Substitutions in a minibinder against a lytic transglycosylase domain-containing protein

The target was a lytic transglycosylase domain-containing protein from a Gemmatimonadaceae bacterium.

Target sequence: MKKSLTPLDAPPPTLASPFRSALRVAAQALALAGLLVGGAVWTIDQHQPLYANPGKLIKLPVAVVHAMRPSEEAYRMASVISGYTKDRGLAFQIADALVSIGRKENLDPAILLGIMVTESRFNPRAKSFVGARGLMQVMPVHAGGWGCGSRDLFDVESNICHGVAVLKQAVKDAPNMRSALLRYNGCVRSTNTPNCHRYDDIVLREADRAAQAMRLVRAHDTE

Starting minibinder sequence: DDDDDDDDDKKKLKFIKAGLKLIKALQKALEEEGDDDDDEEYAETLEAIIEVIESLVEEGDVDMAAYLMIRALKAIKENPKLRKKLKKILS

Predicted starting complex, target first:
């Protein structure tokens, strides 16, 4: 049954298994403390904290705990990705990268997700017959040329960094996003892939579907 | 690769173990050399992160443990003080 991204899939994930570890009580207390700190930071951001200690609450430990939580947008996107992969850590890792890179590079994260659905369906080990690799199906000739750290195109962060760099070049060379998407797919040469003239429609349809699904996820935390 | 799940879990566990060793070394450095108000609080936060990740590994949730390790290391690298101490440990 393909039930990804319905409102009934909105309940918060129950990440921890019930009570199987000697550290269970400590882990639950730390998870609760993380939720309480995250909730306090959320309240501080919106309503100014009532009990903020000026010397303690702006210190690094709060910032480190806050940085470990996915943003609300990344959480929603990870929920969408979880319809395609059973690896929840991967779903969150991809969502973090797409949201972070999209905002930094002024690219719509939903479009990036639409590319990734179309290219690999979130399989980081995907390899095409012609040698395109990973989540965004980046060709090896691009590895290492974009300041992305790792040259391993099966690495999640490296693949996304390279794929976004390739897309940004296509956006620079094209009059609009649809043309950029066709260039990303290689349709510039008109014969490189079957049905390449439909790539932009496919990506944008998947992007719209994902954006709609992400809006449905937000209901789980808004009491 | 026909058994990619087993290979992926082994790679994730190797990554998690290396990361935990690094974070524990950073925690110990903060405890031993810290006169600062912040160093004690940083050490407590790192201890909490270690315990959460170790608990996830014990429960078999290798996927989430690896994800949280990535996030923790990123947060450490983004903090100038912790990054500097980390560079000392690695040098």
């Amino acid at each position: 049954m393909k039930k990804s991204l319905t409102p009934l899939d909105a309940p918060p994930p129950t990440l921890a298994s019930p009570f199987r570890s000697a550290l269970r009580v400590a882990a639950q207390a730390l998870a609760l403390a993380g939720l309480l700190v995250g909730g306090a930071v959320w309240t501080i951001d919106q309503h100014q904290p009532l009990y903020a200690n000026p010397g303690k609450l702006i210190k690094l430990p709060v910032a480190v705990v806050h940085a470990m939580r996915p943003s609300e947008e990344a959480y929603r996107m990870a929920s969408v990705i979880s319809g395609y992969t059973k690896d929840r850590g991967l779903a969150f890792q991809i969502a973090d990268a797409l949201v972070s890179i999209g905002r930094k590079e002024n690219l719509d994260p939903a479009i990036l997700l639409g590319i990734m659905v179309t290219e690999s369906r979130f399989n980081p080990r995907a390899k095409s017959f012609v040698g395109a690799r990973g989540l965004m199906q980046v060709m090896p000739v691009h590895a290492g040329g974009w300041g992305c750290g790792s040259r391993d195109l099966f690495d999640v962060e490296s693949n996304i960094c390279h794929g976004v760099a390739v897309l940004k070049q296509a956006v620079k060379d094209a009059p609009n996003m649809r043309s950029a998407l066709l260039r990303y797919n290689g349709c510039v040469r008109s014969t490189n892939t079957p049905n390449c003239h439909r790539y932009d429609d496919i990506v944008l349809r998947e992007a719209d579907r994902a954006a709609q699904a992400m809006r449905l996820v937000r209901a789980h935390d808004t009491e | 690769d026909d058994d990619d799940d087993d290979d992926d879990d082994k790679k994730k566990l190797k990554f998690i173990k290396a990361g935990l060793k690094l974070i524990k070394a950073l925690q110990k450095a903060l405890e031993e050399e810290g006169d600062d108000d912040d160093d004690e609080e940083y050490a407590e936060t790192l201890e909490a992160i270690i315990e959460v990740i170790e608990s996830l590994v014990e429960e078999g949730d290798v996927d989430m443990a690896a994800y949280l390790m990535i996030r923790a290391l990123k947060a450490i690298k983004e903090n100038p003080k912790l990054r500097k101490k980390l560079k000392k440990i690695l040098s």

All structures and binding outcomes here were computed, and none was checked by experiment.

The first variant carried T45F in binder helix 2, where Thr45 only grazed target Val64. Predicted binding was weaker than for the starting design. The variant could not be placed reliably on the target, so no contacts were available to explain the result.

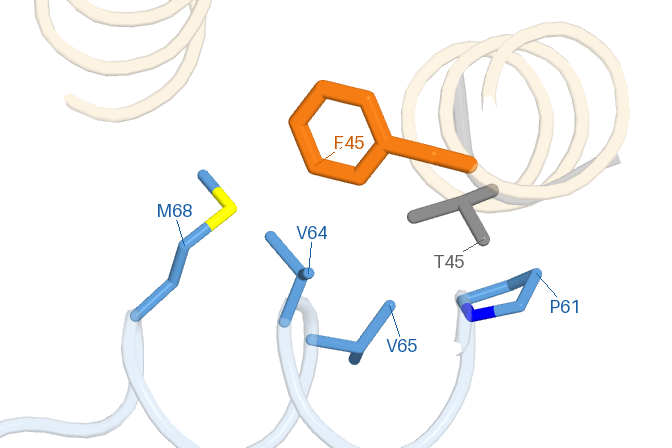
T45F near target Pro61, Val64, Val65 and Met68, with the old side chain in gray, the new one in orange and target residues in blue. Only one of the repeated predictions is pictured each time, with dashes for its possible hydrogen bonds; the text counts only contacts that most of the models share.

D9N/Y42D changed binder Asp9 in helix 1, which had no consistent target contact, and Tyr42 in helix 2, which rested against target Leu60. The pair was computed to be favorable and became the best design so far. Neither new residue held a contact, and the binder shifted on the target. Releasing the tyrosine from Leu60 may have allowed a better fit, but the two substitutions were not separated.

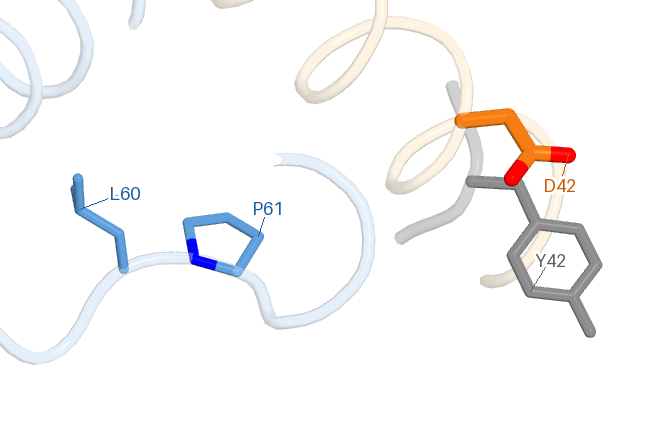
Y42D beside target Leu60 and Pro61.

On that background, A48I enlarged a helix 2 alanine that had no lasting contact with the target. It was predicted to destabilize the complex greatly, and no dependable binding mode emerged. Possibly the position had too little room for a branched side chain.

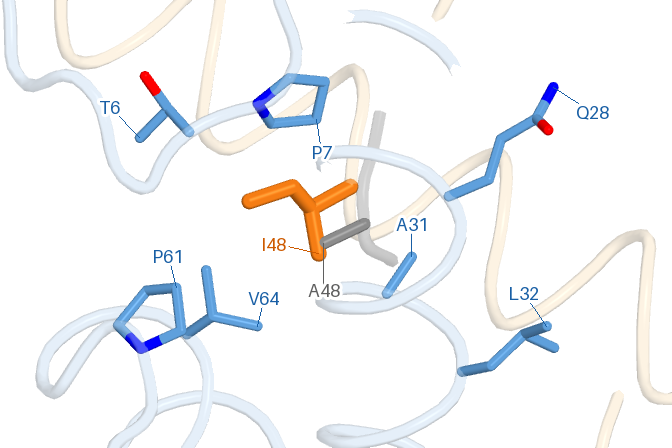
A48I with target Gln28, Leu32, Pro61 and Val64.

E59F replaced binder Glu59, another helix 2 residue then without a regular partner. Predicted binding was much weaker. The binder's placement became uncertain, and the contacts did not show why trading a charge for an aromatic ring cost so much.

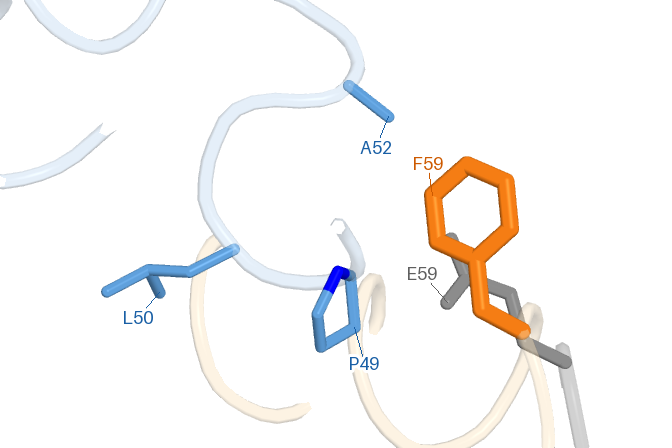
E59F near target Pro49, Leu50 and Ala52.

R71S removed a helix 3 arginine that formed a salt bridge with target Asp96 and hydrogen bonds to the backbone of target His66, Ala67 and Arg69. The substitution was computed to be highly unfavorable, leaving no well-defined complex. Serine is short and uncharged, and probably could not link an acidic side chain to backbone carbonyls as arginine had.

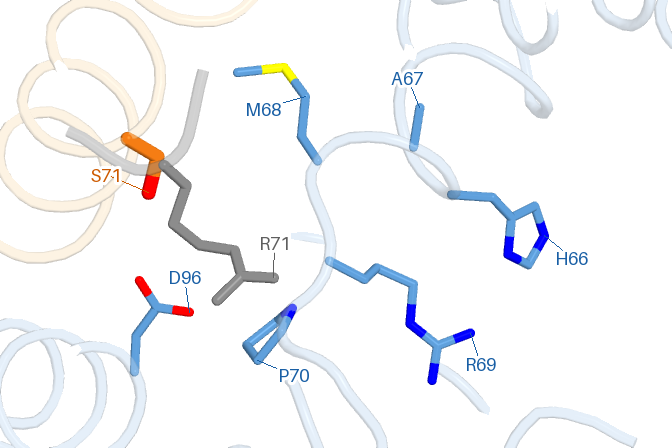
R71S with target His66, Ala67, Arg69 and Asp96.

A48I/E51D altered two helix 2 residues, neither of which regularly touched the target. Predicted binding was far weaker than for the best design so far, with no reliable placement. A48I had done the same alone, so the result said little about the shorter acid at position 51.

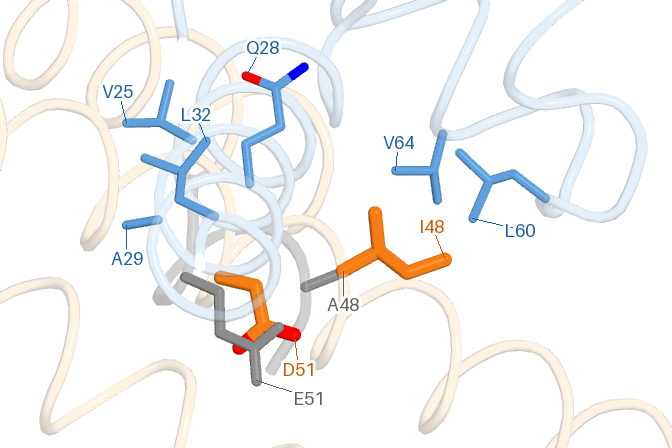
A48I/E51D near target Gln28, Leu32, Leu60 and Val64.

Y67F took the hydroxyl off binder Tyr67 in helix 3, which lay against target Gly89, Phe92, Gln93 and Asp96 and hydrogen-bonded to Asp96. This was predicted to destabilize the complex severely, and the binder had no clear position. Since phenylalanine keeps the ring, the lost hydrogen bond was the likely cause.

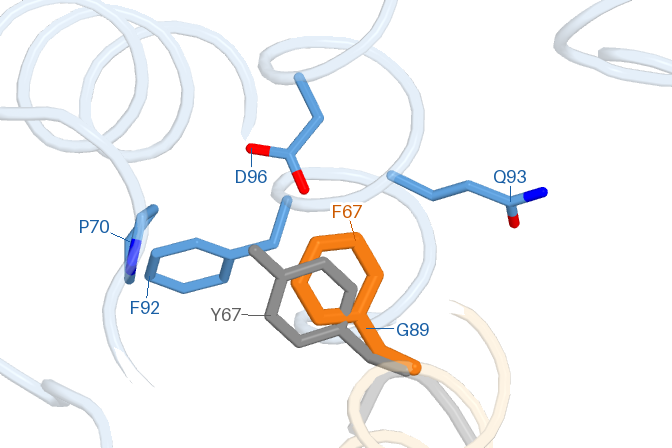
Y67F overlaid on the earlier design's pose, with target Gly89, Phe92, Gln93 and Asp96.

T45F was then made on the D9N/Y42D background, where binder Thr45 sat against target Val64. Predicted binding was stronger, and the substitution was kept. Phe45 covered target Ala63, Val64 and Ala67, a nonpolar patch suited to an aromatic ring. Binder Val52 also met target Leu60 and binder Glu59 formed a salt bridge with target Lys56, while binder Ile49 left target Met68. The contrast with the first variant suggested that the ring fitted only after the shift that accompanied D9N/Y42D.

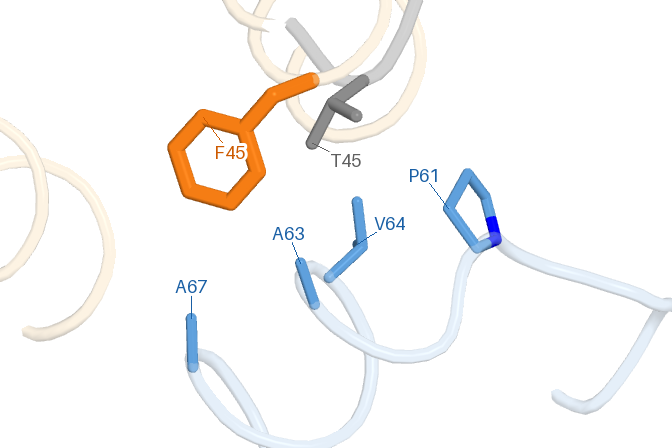
T45F with target Pro61, Ala63, Val64 and Ala67.

L68H exchanged a helix 3 leucine that leaned on target Met68. Predicted binding was essentially unchanged, and leucine was retained. His68 still touched Met68, added a hydrogen bond to its backbone, and both contacted and hydrogen-bonded to target Tyr51. Binder Ile49 also regained Met68. The new bonds may only have repaid the cost of taking a polar ring out of water.

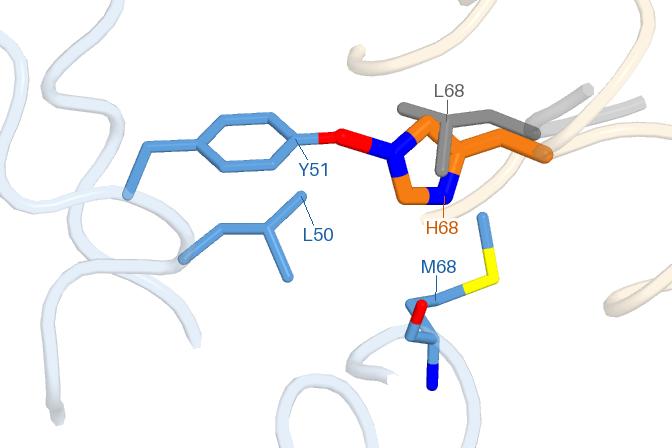
L68H beside target Leu50, Tyr51 and Met68.

S55T/I70L changed binder Ser55 in helix 2, which had no regular partner, and Ile70 in helix 3, which touched target Gln93. The pair was computed to be strongly unfavorable. Thr55 stayed free and Leu70 still reached Gln93, but binder Phe45 lost target Ala63, binder Glu59 lost target Lys56, and binder Arg71 lost its hydrogen bond to the backbone of target Ala67. Small changes in side-chain shape apparently spread across the interface, though either substitution could have been responsible.

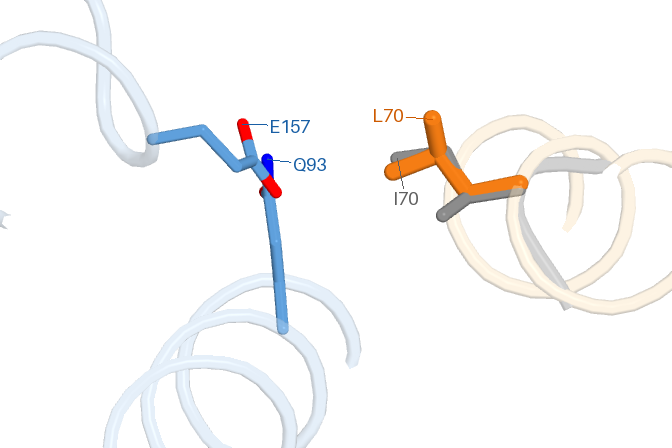
I70L with target Gln93 and Glu157, the old binder overlaid on the new pose.

In K12P/V52A, the original binder residues were Lys12 in helix 1, salt-bridged to target Asp87, and Val52 in helix 2, against target Leu60. Predicted binding became much weaker, and no trustworthy arrangement was found. Proline removes the charge and tends to break helices, while alanine offers less nonpolar surface, so both may have contributed.

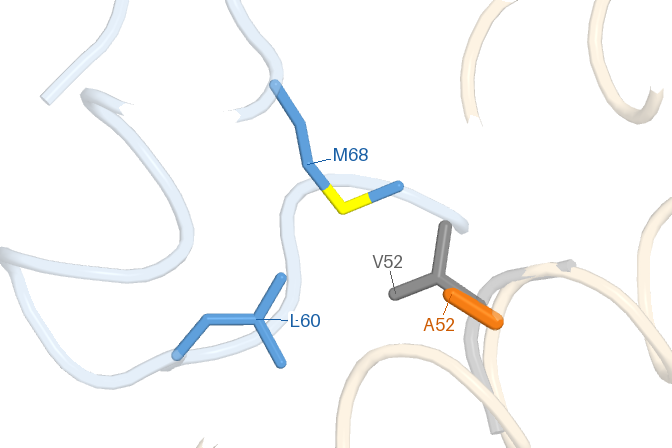
V52A overlaid on the earlier design's pose, with target Leu60 and Met68.

F45D/K74F replaced the binder ring covering target Ala63, Val64 and Ala67, along with a helix 3 lysine salt-bridged to target Glu157. Together they were predicted to destabilize the complex greatly, leaving its geometry unresolved. A charge facing a nonpolar patch and a ring facing an acid were both plausible mismatches.

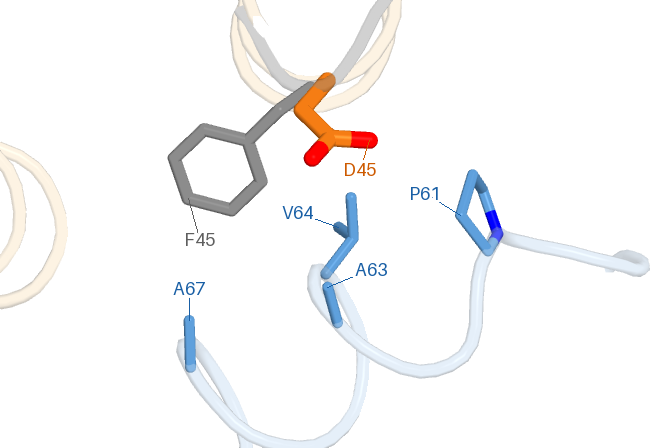
F45D overlaid on the earlier design's pose, with target Ala63, Val64 and Ala67.

D35E/A48G/A72G involved binder Asp35 in a loop and Ala72 in helix 3, neither in regular contact, and Ala48, which by then rested on target Pro61 and Val64. The set was predicted to stabilize the complex, and all three were carried forward. Glu35 had no steady partner, Gly48 brushed target Val64 and Gly72 brushed target Met68. Binder Ile49 regained Met68, while the salt bridge from binder Glu59 to target Lys56 was lost. Glycine usually costs helix stability, but here it may have let the helices settle closer to the target. No substitution in the set was tested alone.

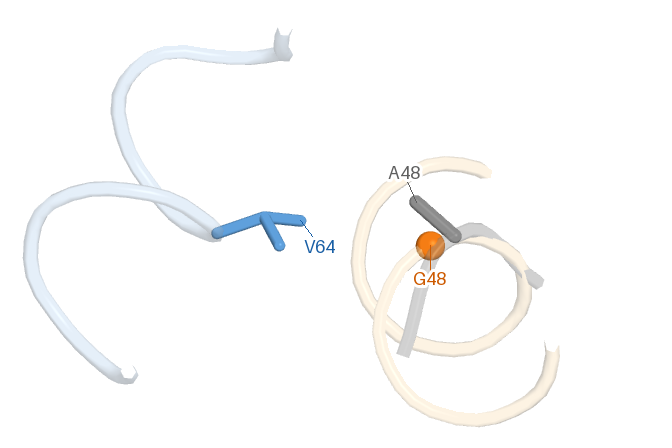
A48G beside target Val64, the old binder overlaid on the new pose.

Q27K/F45T changed binder Gln27 in helix 1, which had no lasting contact, and Phe45, still on target Ala63, Val64 and Ala67. The variant was computed to be unfavorable. Lys27 found no partner, and Thr45 reached only Val64. Reduced coverage of the patch was the likely reason, in line with the earlier gain from T45F alone.

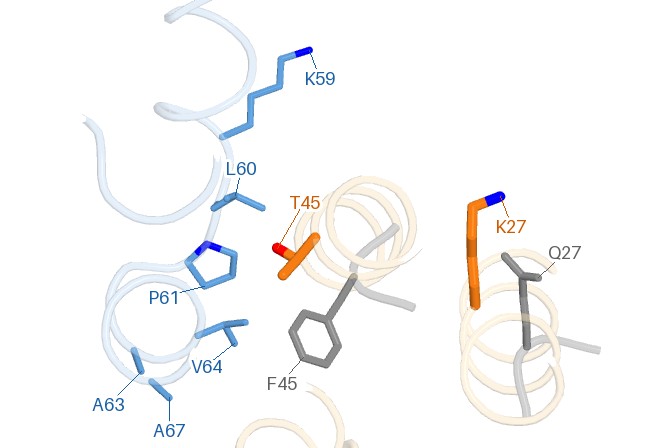
Q27K/F45T with target Lys59, Leu60, Ala63, Val64 and Ala67.

D61T/Y67D/L68W altered the binder's loop residue Asp61, salt-bridged to target Arg88, its Tyr67, bonded to target Asp96, and its Leu68, against target Met68. Predicted binding was far weaker, with no credible placement. The lost salt bridge, a new acid facing Asp96 and the bulk of tryptophan could each have played a part.

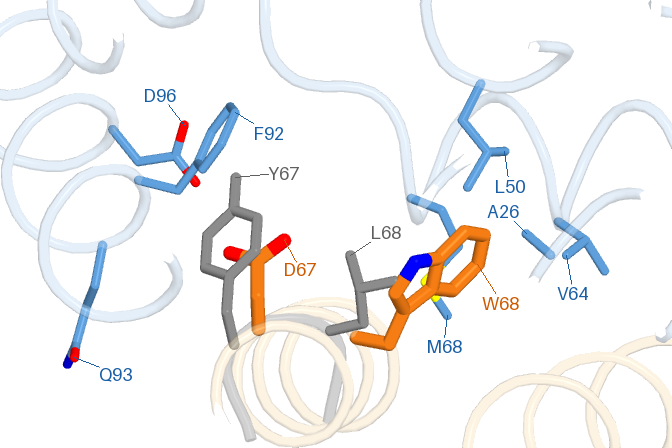
Y67D/L68W overlaid on the earlier design's pose, with target Met68, Phe92, Gln93 and Asp96.

K12E/E51D reversed the charge of binder Lys12, the partner of target Asp87, and shortened binder Glu51, which had no consistent contact. The pair was computed to be very unfavorable, and the binding mode was uncertain. Repulsion between Glu12 and Asp87 was a reasonable explanation, although an effect of E51D could not be excluded.

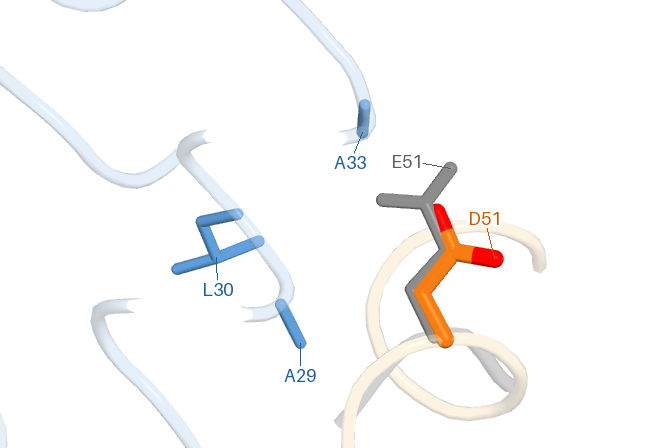
E51D overlaid on the earlier design's pose, with target Ala29, Leu30 and Ala33.

F45G/D63N/Y67L replaced binder Phe45 on the patch around target Val64, binder Tyr67 beside target Phe92 and Asp96, and binder Asp63 in helix 3, which touched the like-charged target Asp87. The variant was predicted to destabilize the complex severely and could not be positioned with confidence. Losing both rings probably outweighed any relief of charge repulsion.

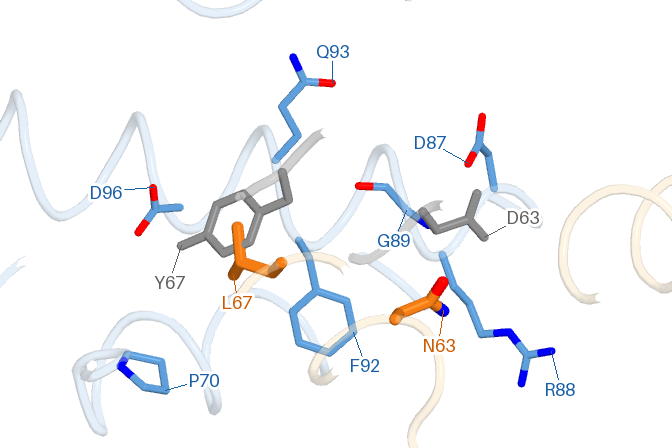
D63N/Y67L with target Asp87, Arg88, Phe92, Gln93 and Asp96.

The best design overall carried D9N/D35E/Y42D/T45F/A48G/A72G. Its predicted binding was far stronger than that of the starting design, and its interface was modelled with confidence.

Final sequence: DDDDDDDDNKKKLKFIKAGLKLIKALQKALEEEGEDDDDEEDAEFLEGIIEVIESLVEEGDVDMAAYLMIRGLKAIKENPKLRKKLKKILS

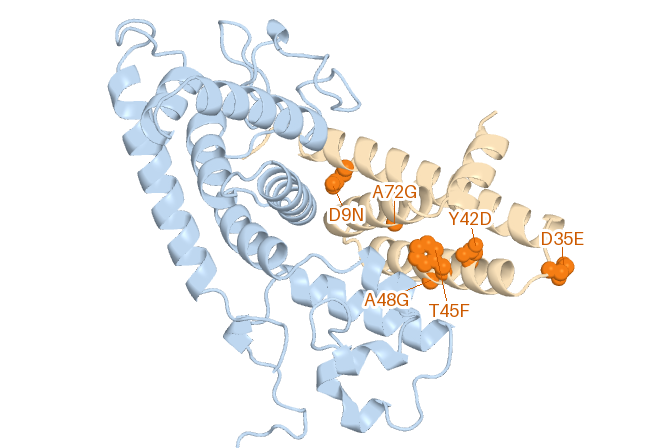
The final complex, with the target in pale blue, the binder in pale orange and side chains that differ from the start as orange spheres.

The predictions favored a binder whose helix 3 engaged target Asp96 through both Tyr67 and Arg71, the tyrosine supplying a ring and a hydroxyl, and the arginine a charge and hydrogen bonds to the target backbone. Nonpolar binder residues surrounded them: Met64 on target Arg88 and Phe92, Ile70 on target Gln93, and Ile49 and Leu68 on target Met68, with histidine tolerated at binder position 68. Phenylalanine at 45 suited the patch around target Val64, but only once D9N/Y42D was present. Binder Lys12, Asp61 and Lys74 paired with target Asp87, Arg88 and Glu157, respectively, though none of these salt bridges was tested alone.

The predictions also favored keeping binder position 48 small, and accepted glycine there and at 72 as part of a set. They disfavored removing the Tyr67 hydroxyl, shortening Arg71 to serine, and placing isoleucine at 48 or phenylalanine at 59. Combinations that gave up Phe45 or one of those three salt bridges also had weaker predicted binding, as did the seemingly conservative S55T/I70L.